Target, the ribonuclease E inhibitor RraB from Micrococcaceae: MDSRKGQTKNMSLTEELAKLREALAERAGLGDQLESKREMEHFVSFRSLREATEATTHFEQAGWQVDADIEQDQHSRFPLRVYRIQRIDVEHAENALRSVHSITLKHGGSYDGFGAVFIEADGTEPRGFFGRLFGNP

Starting design, a 94-residue minibinder: SKTSYVIILKAPLEPIRLGLGTPKEEGDKLVIWLYYGTPRGKKTRWSLKKVEVPKDASPEEVIRKVKEAIKEVLKENNVPLEELKKVEIAFFKN

Computed backbone of the complex, before any changes:
């Protein structure tokens, strides 16, 4: 029985770390100040309320913040946002991804992706500068 | 190399929060999960929209489909549709 019906295929930790490194290299090339602290967020999902709830407890015990008022969506999944204020240079981002990925898979979940605001040089606060780099120049 | 997508908000999209998953292959399509968060007391409730595109879709096609999914989120949560103009989606190869 293939439990992956209705769910995207999980990638290995090695594959997720490779994607992270490529994304961070691209961000750095665009001028993102990776050593500046910001929320690094991880988007994960589970197939049952029990799994999502147990994972939330585990994430919090491990020092993560979790947006955890969980509702099953129409795709039979229970999504979470797991986050922490940190730098996102390769060393720190990989350590975070390893931790979140490990806890996610331990509880039967899927690691879907990560995000963080873009921080330009000169210390300007995020958001207002993403429009300058992509989308609407 | 693969393309990554990032949501950029020009101004707060209260009370909605948004996130994008990395595109992942599922058969002959790419699947991108749009995460959206809405307030519930002191907590944020997260939900999903599934975005499917052909594996060889252009970034512009992906962005259009993601924006359509965001529009659906705005409608479902009684956020005026003109708020979509605050949303930019950037892409880069990774």
């Amino acid at each position: 029985m293939d439990s992956r019906k209705g769910q995207t295929k999980n990638m290995s930790l090695t594959e997720e770390l490779a994607k992270l490194r490529e994304a961070l290299a691209e961000r750095a090339g665009l001028g993102d100040q990776l050593e500046s602290k910001r929320e690094m967020e991880h988007f994960v999902s589970f197939r049952s309320l029990r799994e999502a709830t147990e994972a939330t407890t585990h994430f919090e015990q491990a020092g993560w913040q979790v947006d955890a008022d969980i509702e099953q969506d129409q795709h039979s999944r229970f999504p979470l946002r797991v986050y922490r204020i940190q730098r996102i240079d390769v060393e720190h981002a990989e350590n975070a991804l390893r931790s979140v990925h490990s806890i996610t898979l331990k509880h039967g979940g899927s690691y879907d992706g990560f995000g963080a605001v873009f921080i330009e040089a000169d210390g300007t606060e995020p958001r207002g500068f993403f429009g300058r780099l992509f989308g609407n120049p | 190399s693969k393309t990554s997508y990032v949501i950029i908000l020009k101004a707060p999209l209260e009370p909605i929060r948004l996130g994008l998953g990395t595109p992942k292959e599922e058969g002959d399509k790419l699947v991108i999960w749009l995460y959206y968060g809405t307030p519930r007391g002191k907590k944020t409730r997260w939900s999903l929209k599934k975005v499917e595109v052909p594996k060889d879709a252009s970034p512009e096609e992906v962005i259009r489909k993601v924006k359509e999914a965001i529009k659906e989120v705005l409608k479902e949560n009684n956020v005026p549709l003109e708020e979509l103009k605050k949303v930019e989606i950037a892409f880069f190869k990774n």

The site centred on the target's strands, where Phe43, Val44 and Pro79 offered a nonpolar surface flanked by the acidic Asp67, Asp69, Glu71 and Asp112. Binder Tyr35, Trp46 and Leu48 covered this surface, and binder Arg45 and Lys24 formed salt bridges around it. Binder Thr22 and Phe92 reached a target helix at Lys19 and Ala23, respectively.

All structures and effects described here came from computation, not from experiment. Each variant was made from the best design so far, called the parent, and compared with it.

The first variant changed binder Leu9 to Lys and Trp46 to Phe. Leu9 had no steady contact, while Trp46 lay against target Phe43, Asp67, Pro79 and Arg81 and hydrogen-bonded to Asp67. The variant ranked worse than the parent. In a shifted pose, Lys9 reached target Phe118 and Glu120, but Phe46 kept only its packing against Asp67 and Arg81. The smaller ring, which lacks a hydrogen-bond donor, may have filled the site less well, though neither change was tested alone.

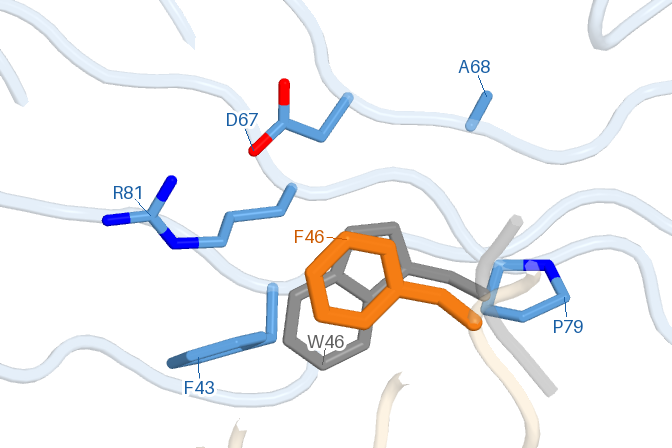
Binder Trp46 to Phe near target Phe43, Asp67, Pro79 and Arg81, with the old side chain gray, the new one orange and target residues blue. Throughout, dashed lines are the polar contacts of just the one model drawn; the text counts only contacts that most of the models share.

Binder Leu9 to Pro was then paired with Lys49 to Arg. Neither original residue had a steady partner on the target. This variant scored level with the parent. The new residues also made no lasting contact, which probably explained the tolerance.

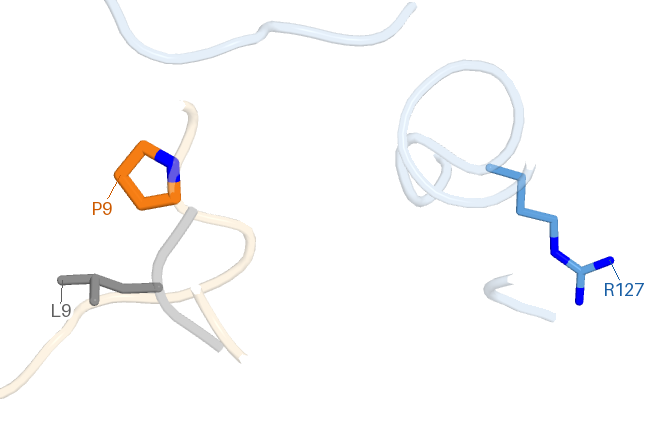
Binder Leu9 to Pro, shown with target Arg127.

Binder Trp33, which hydrogen-bonded to target Thr8 and rested against His75 and Arg77, was changed to Tyr. The ranking was essentially unchanged. Tyrosine retained only the Arg77 contact, suggesting that a smaller aromatic ring could serve here without the bond to Thr8.

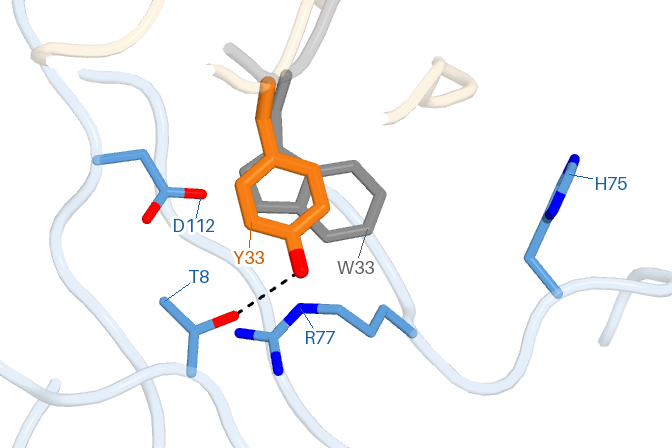
Binder Trp33 to Tyr among target Thr8, His75 and Arg77.

The next change was binder Ser47 to Lys, at a position that only grazed target Pro79. It was predicted to stabilize the complex, and the variant became the parent. Lys47 itself just brushed target Asp73 and Pro79. Elsewhere, binder Arg17 switched its salt bridge from target Glu39 to Asp67, the backbone of binder Thr44 bonded to Asp67, and binder Lys43 met target Ala68. The benefit may have come from these adjustments or from added positive charge near an acidic surface.

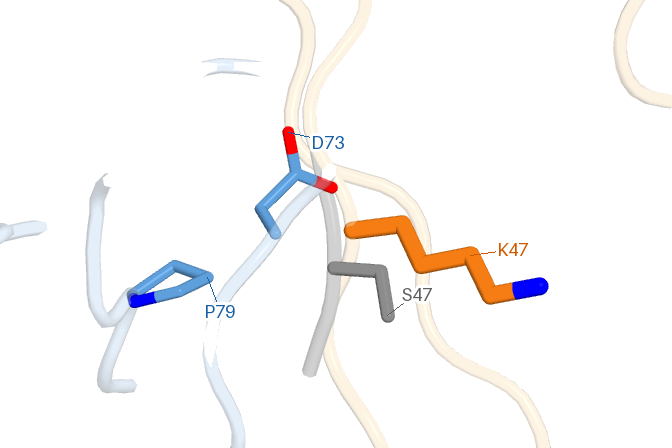
Binder Ser47 to Lys near target Asp73 and Pro79.

Binder Arg45, which packed against target Glu71 and formed a salt bridge with it, was changed to Asp. The result scored below the parent. Asp45 lost Glu71 and made only glancing contact with target Asp69. A short, negative side chain was presumably ill suited to these two carboxylates.

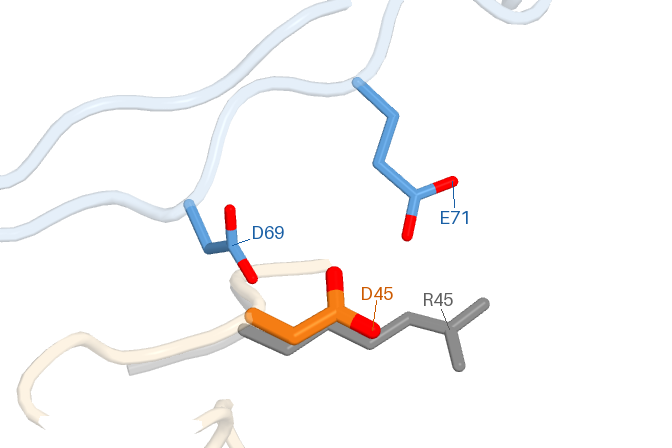
Binder Arg45 to Asp beside target Asp69 and Glu71.

Another variant combined binder Ile63 to Leu with Phe92 to Arg. Ile63 lay outside the interface, whereas Phe92 leaned on Glu22, Ala23 and Glu26 of the target helix. No clear effect on affinity was predicted. Leu63 remained out of contact, and Arg92 formed a salt bridge with Glu26, perhaps offsetting the loss of the ring's broader packing.

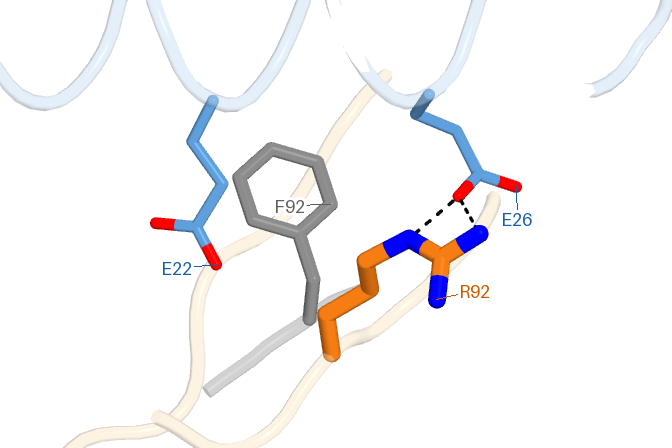
Binder Phe92 to Arg near target Glu22 and Glu26, with the old binder laid onto the new pose.

Binder Lys24 to Arg came together with Lys42 to Asp. Lys24 had salt bridges to target Glu16 and Asp112 and a hydrogen bond to the Tyr111 backbone, while Lys42 had no steady contact. The pair outperformed the parent in silico and was carried forward. Arg24 kept the Glu16 bridge, packed against target Met11 and bonded to the backbones of both Tyr111 and Asp112. Asp42 scarcely reached target Asp67. Arginine's broad group of hydrogen-bond donors was a plausible source of the gain, but its effect was not isolated.

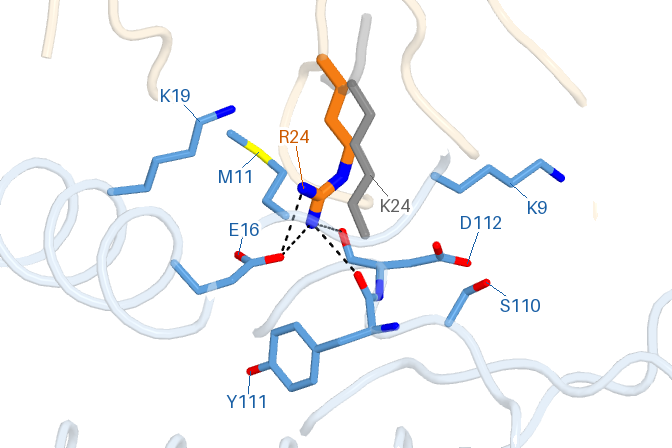
Binder Lys24 to Arg among target Met11, Glu16, Tyr111 and Asp112.

Next, binder Arg17 was changed to Lys and Lys75 to Ile. Arg17 paired with target Asp67 while lying near the like-charged Arg81; Lys75, in the binder's helix, had no regular partner. These changes were expected to reduce affinity. Lys17 preserved the salt bridge and Ile75 stayed off the target, so the contacts did not explain the decline.

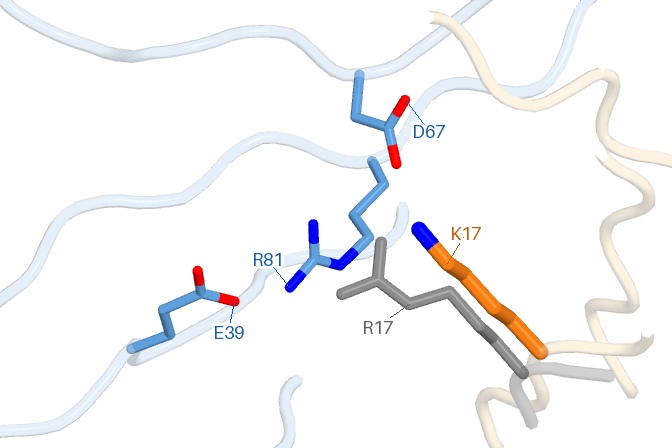
Binder Arg17 to Lys with target Glu39, Asp67 and Arg81.

Binder Ser4 to Asn was tested with Arg24 to Lys. Ser4 hydrogen-bonded to target Glu22, and Arg24 engaged target Met11, Glu16, Tyr111 and Asp112. The combination ranked worse. Asn4 still bonded to Glu22, but Lys24 lacked the bond to the Asp112 backbone, and binder Arg17 lost its bridge to target Asp67. This again fitted a preference for arginine at position 24, although Asn4 could have contributed.

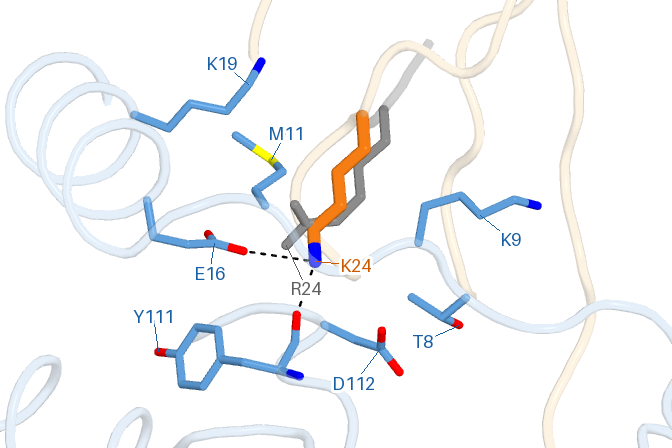
Binder Arg24 to Lys near target Met11, Glu16, Tyr111 and Asp112.

Binder Arg17 to Lys was tried again, now with Pro15 to Glu. Pro15 sat in a loop without steady target contact, and Arg17 bridged to target Asp67. This variant scored above the parent and replaced it. Glu15 found no partner, and Lys17 kept the same bridge, still close to target Arg81, so the contacts offered no reason for the gain. Since Lys17 had appeared in both a worse and a better variant, the accompanying changes probably made the difference.

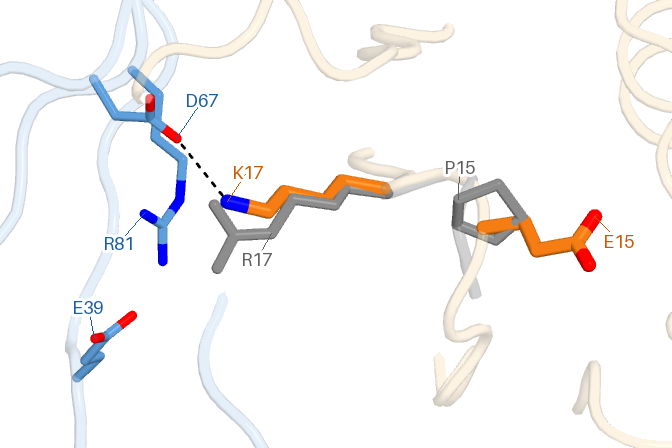
Binder Arg17 to Lys and Pro15 to Glu, shown with target Glu39, Asp67 and Arg81.

Binder Leu48, a strand residue nestled against target Asp73, Arg77 and Pro79, was changed to Pro. The change was predicted to destabilize the complex severely. Pro48 touched only Pro79, and binder Tyr35 lost its hydrogen bond to the backbone of target Val44. Proline has less reach than leucine and no backbone NH, so it probably both removed packing and distorted the strand.

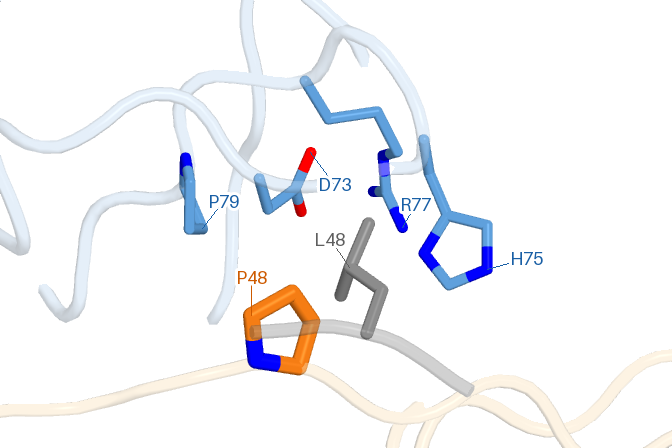
Binder Leu48 to Pro beside target Asp73, Arg77 and Pro79.

Binder Ser4 to Asp altered the residue that hydrogen-bonded to target Glu22. Variant and parent ranked about equally. Asp4 lost the bond and placed a negative charge near the glutamate, and the lack of a clear penalty suggested that this contact mattered little.

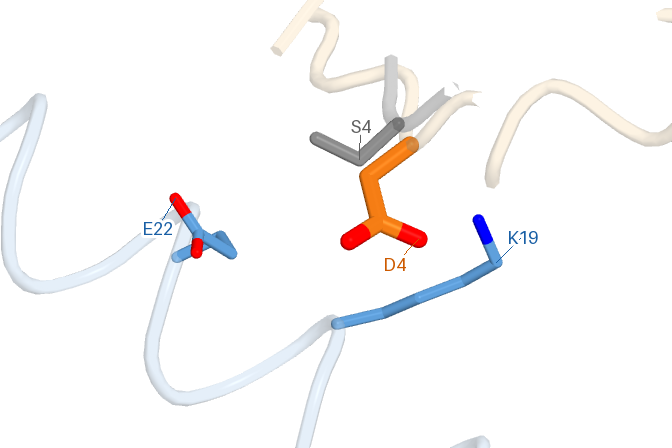
Binder Ser4 to Asp near target Lys19 and Glu22.

Binder Arg45 to His was combined with Glu88 to Leu. In this parent, Arg45 formed salt bridges with target Asp69 and Glu71, and Glu88 lay against target Phe129 and bonded to its backbone. The variant scored far below the parent. His45 hydrogen-bonded to Glu71 without either salt bridge, Leu88 had no steady contact, and the pose shifted, shedding contacts with the target helix. Histidine is mostly uncharged, so the result agreed with the earlier aspartate in suggesting a need for positive charge at position 45, though Leu88 may have shared the blame.

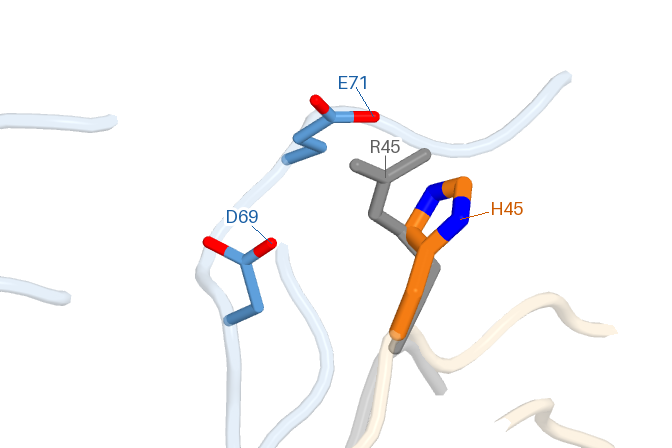
Binder Arg45 to His with target Asp69 and Glu71.

The following variant changed binder Lys17 to Thr and Arg40 to Val. Lys17 paired with target Asp67, and Arg40 rested on target Asp69. Performance in silico was about the same. Thr17 lost the salt bridge, while Val40 kept the packing. Binder Lys43 and the backbone of binder Thr44 made new contacts with Asp67, which may have compensated.

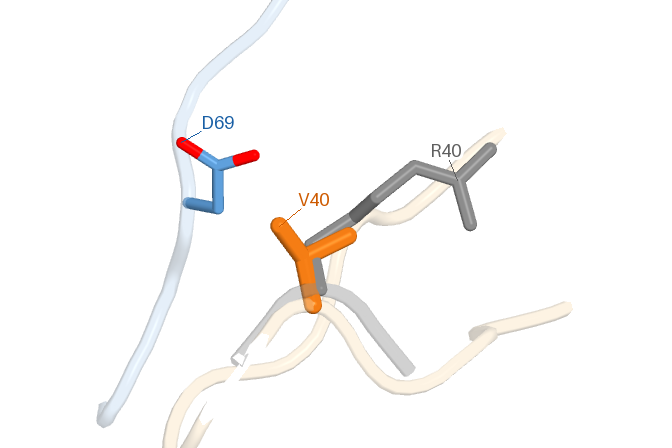
Binder Arg40 to Val beside target Asp69.

Binder Gly21, a loop residue in light contact with target Asp112 and Gly113, was changed to Tyr. This variant ranked far worse. The ring reached target Phe43, Phe114 and Gly115, but the pose moved, breaking the backbone hydrogen bond between binder Thr22 and target Asp112. There was probably no room for a large side chain in the original arrangement, so the new contacts came at the expense of existing ones.

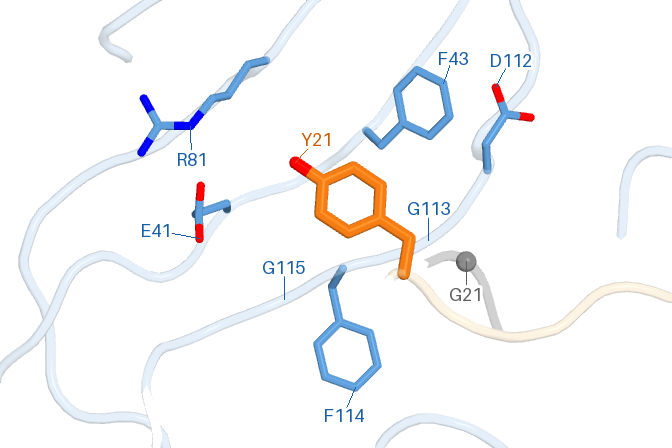
Binder Gly21 to Tyr among target Phe43, Asp112, Gly113, Phe114 and Gly115.

Binder Trp33 to Thr was made alongside Thr44 to Leu. Trp33 contacted target Thr8, His75 and Arg77, and Thr44 hydrogen-bonded to target Asp67 and the Asp69 backbone. Together the changes were expected to reduce affinity greatly. Thr33 bonded to target Asp112 but gave up the ring's packing, and Leu44 merely skimmed Asp67 and Asp69. Either loss could have been responsible, since the tyrosine tolerated earlier at position 33 had at least retained Arg77.

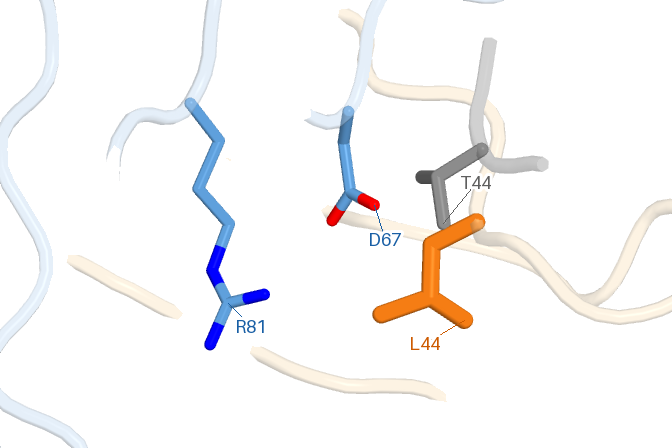
Binder Thr44 to Leu near target Asp67 and Arg81.

Two neighbours on a binder strand were changed together, Leu18 to Tyr and Gly19 to Phe. The old residues had only marginal contact with target Glu41 and Phe43, respectively. In silico, the variant underperformed by a wide margin. Tyr18 made no steady contact, Phe19 pressed against target Phe43, Gly113 and Phe114, and in the altered pose binder Ser4 and Val6 lost contacts with the target helix. As at position 21, replacing glycine with a ring may have displaced the binder, though Tyr18 could not be excluded as a cause.

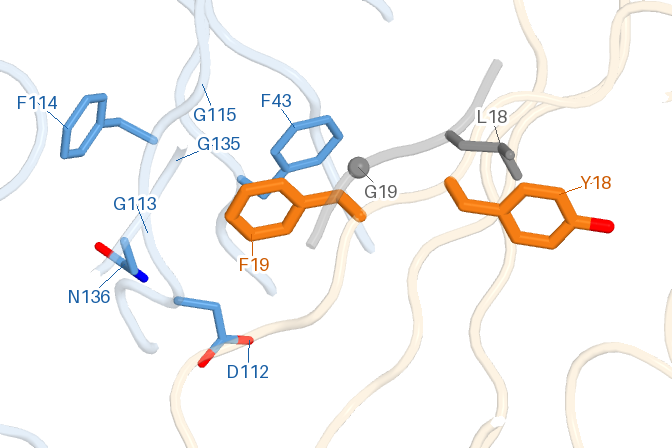
Binder Gly19 to Phe and Leu18 to Tyr with target Phe43, Gly113 and Phe114.

Binder Lys10 to Glu and Glu88 to Lys reversed two charges. Lys10 lay on target Phe118 and Phe129 and paired with Glu120, while Glu88 engaged Phe129. The score hardly moved. Glu10 bonded to the Phe118 backbone and touched target Phe130, and Lys88 packed against target Phe130 and Phe134. This target loop apparently accepted alternative contacts of similar value.

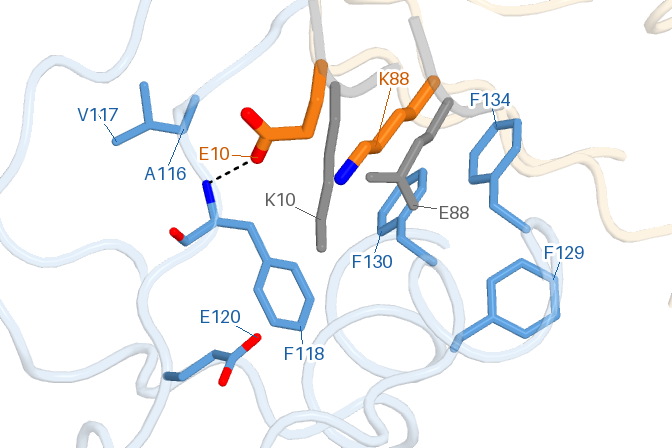
Binder Lys10 to Glu and Glu88 to Lys near target Phe118, Glu120, Phe129, Phe130 and Phe134.

The best design carried Pro15 to Glu, Arg17 to Lys, Lys24 to Arg, Lys42 to Asp and Ser47 to Lys. It ranked far better than the starting design, and its interface was predicted with confidence.

Its sequence was: SKTSYVIILKAPLEEIKLGLGTPREEGDKLVIWLYYGTPRGDKTRWKLKKVEVPKDASPEEVIRKVKEAIKEVLKENNVPLEELKKVEIAFFKN

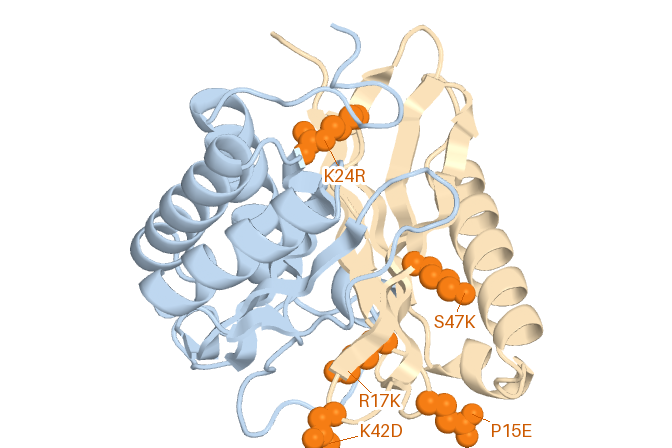
The whole final complex, with the target pale blue, the binder pale orange and side chains that differ from the start as orange spheres.

Overall, the predictions favored a binder that covered target Phe43 and Pro79 with large nonpolar side chains and met the surrounding acids with positive charge. Binder Tyr35, Trp46 and Leu48 formed that centre, with the most direct evidence for Leu48; Tyr35 was never varied. Around it, the predictions favored binder Arg45 opposite target Asp69 and Glu71, lysine at position 47 and probably arginine at 24, facing target Glu16 and the Tyr111 backbone. An aromatic residue at binder position 33 and the hydrogen bonds of binder Thr22 and Thr44 also appeared worth keeping, whereas positions 4, 10, 17, 40 and 92 accepted quite different side chains in at least one variant. The changes to avoid in the binder were loss of positive charge at 45, proline at 48, a bulky replacement for Gly21 and, on the evidence of paired changes only, bulk at Gly19 or a smaller ring at 46.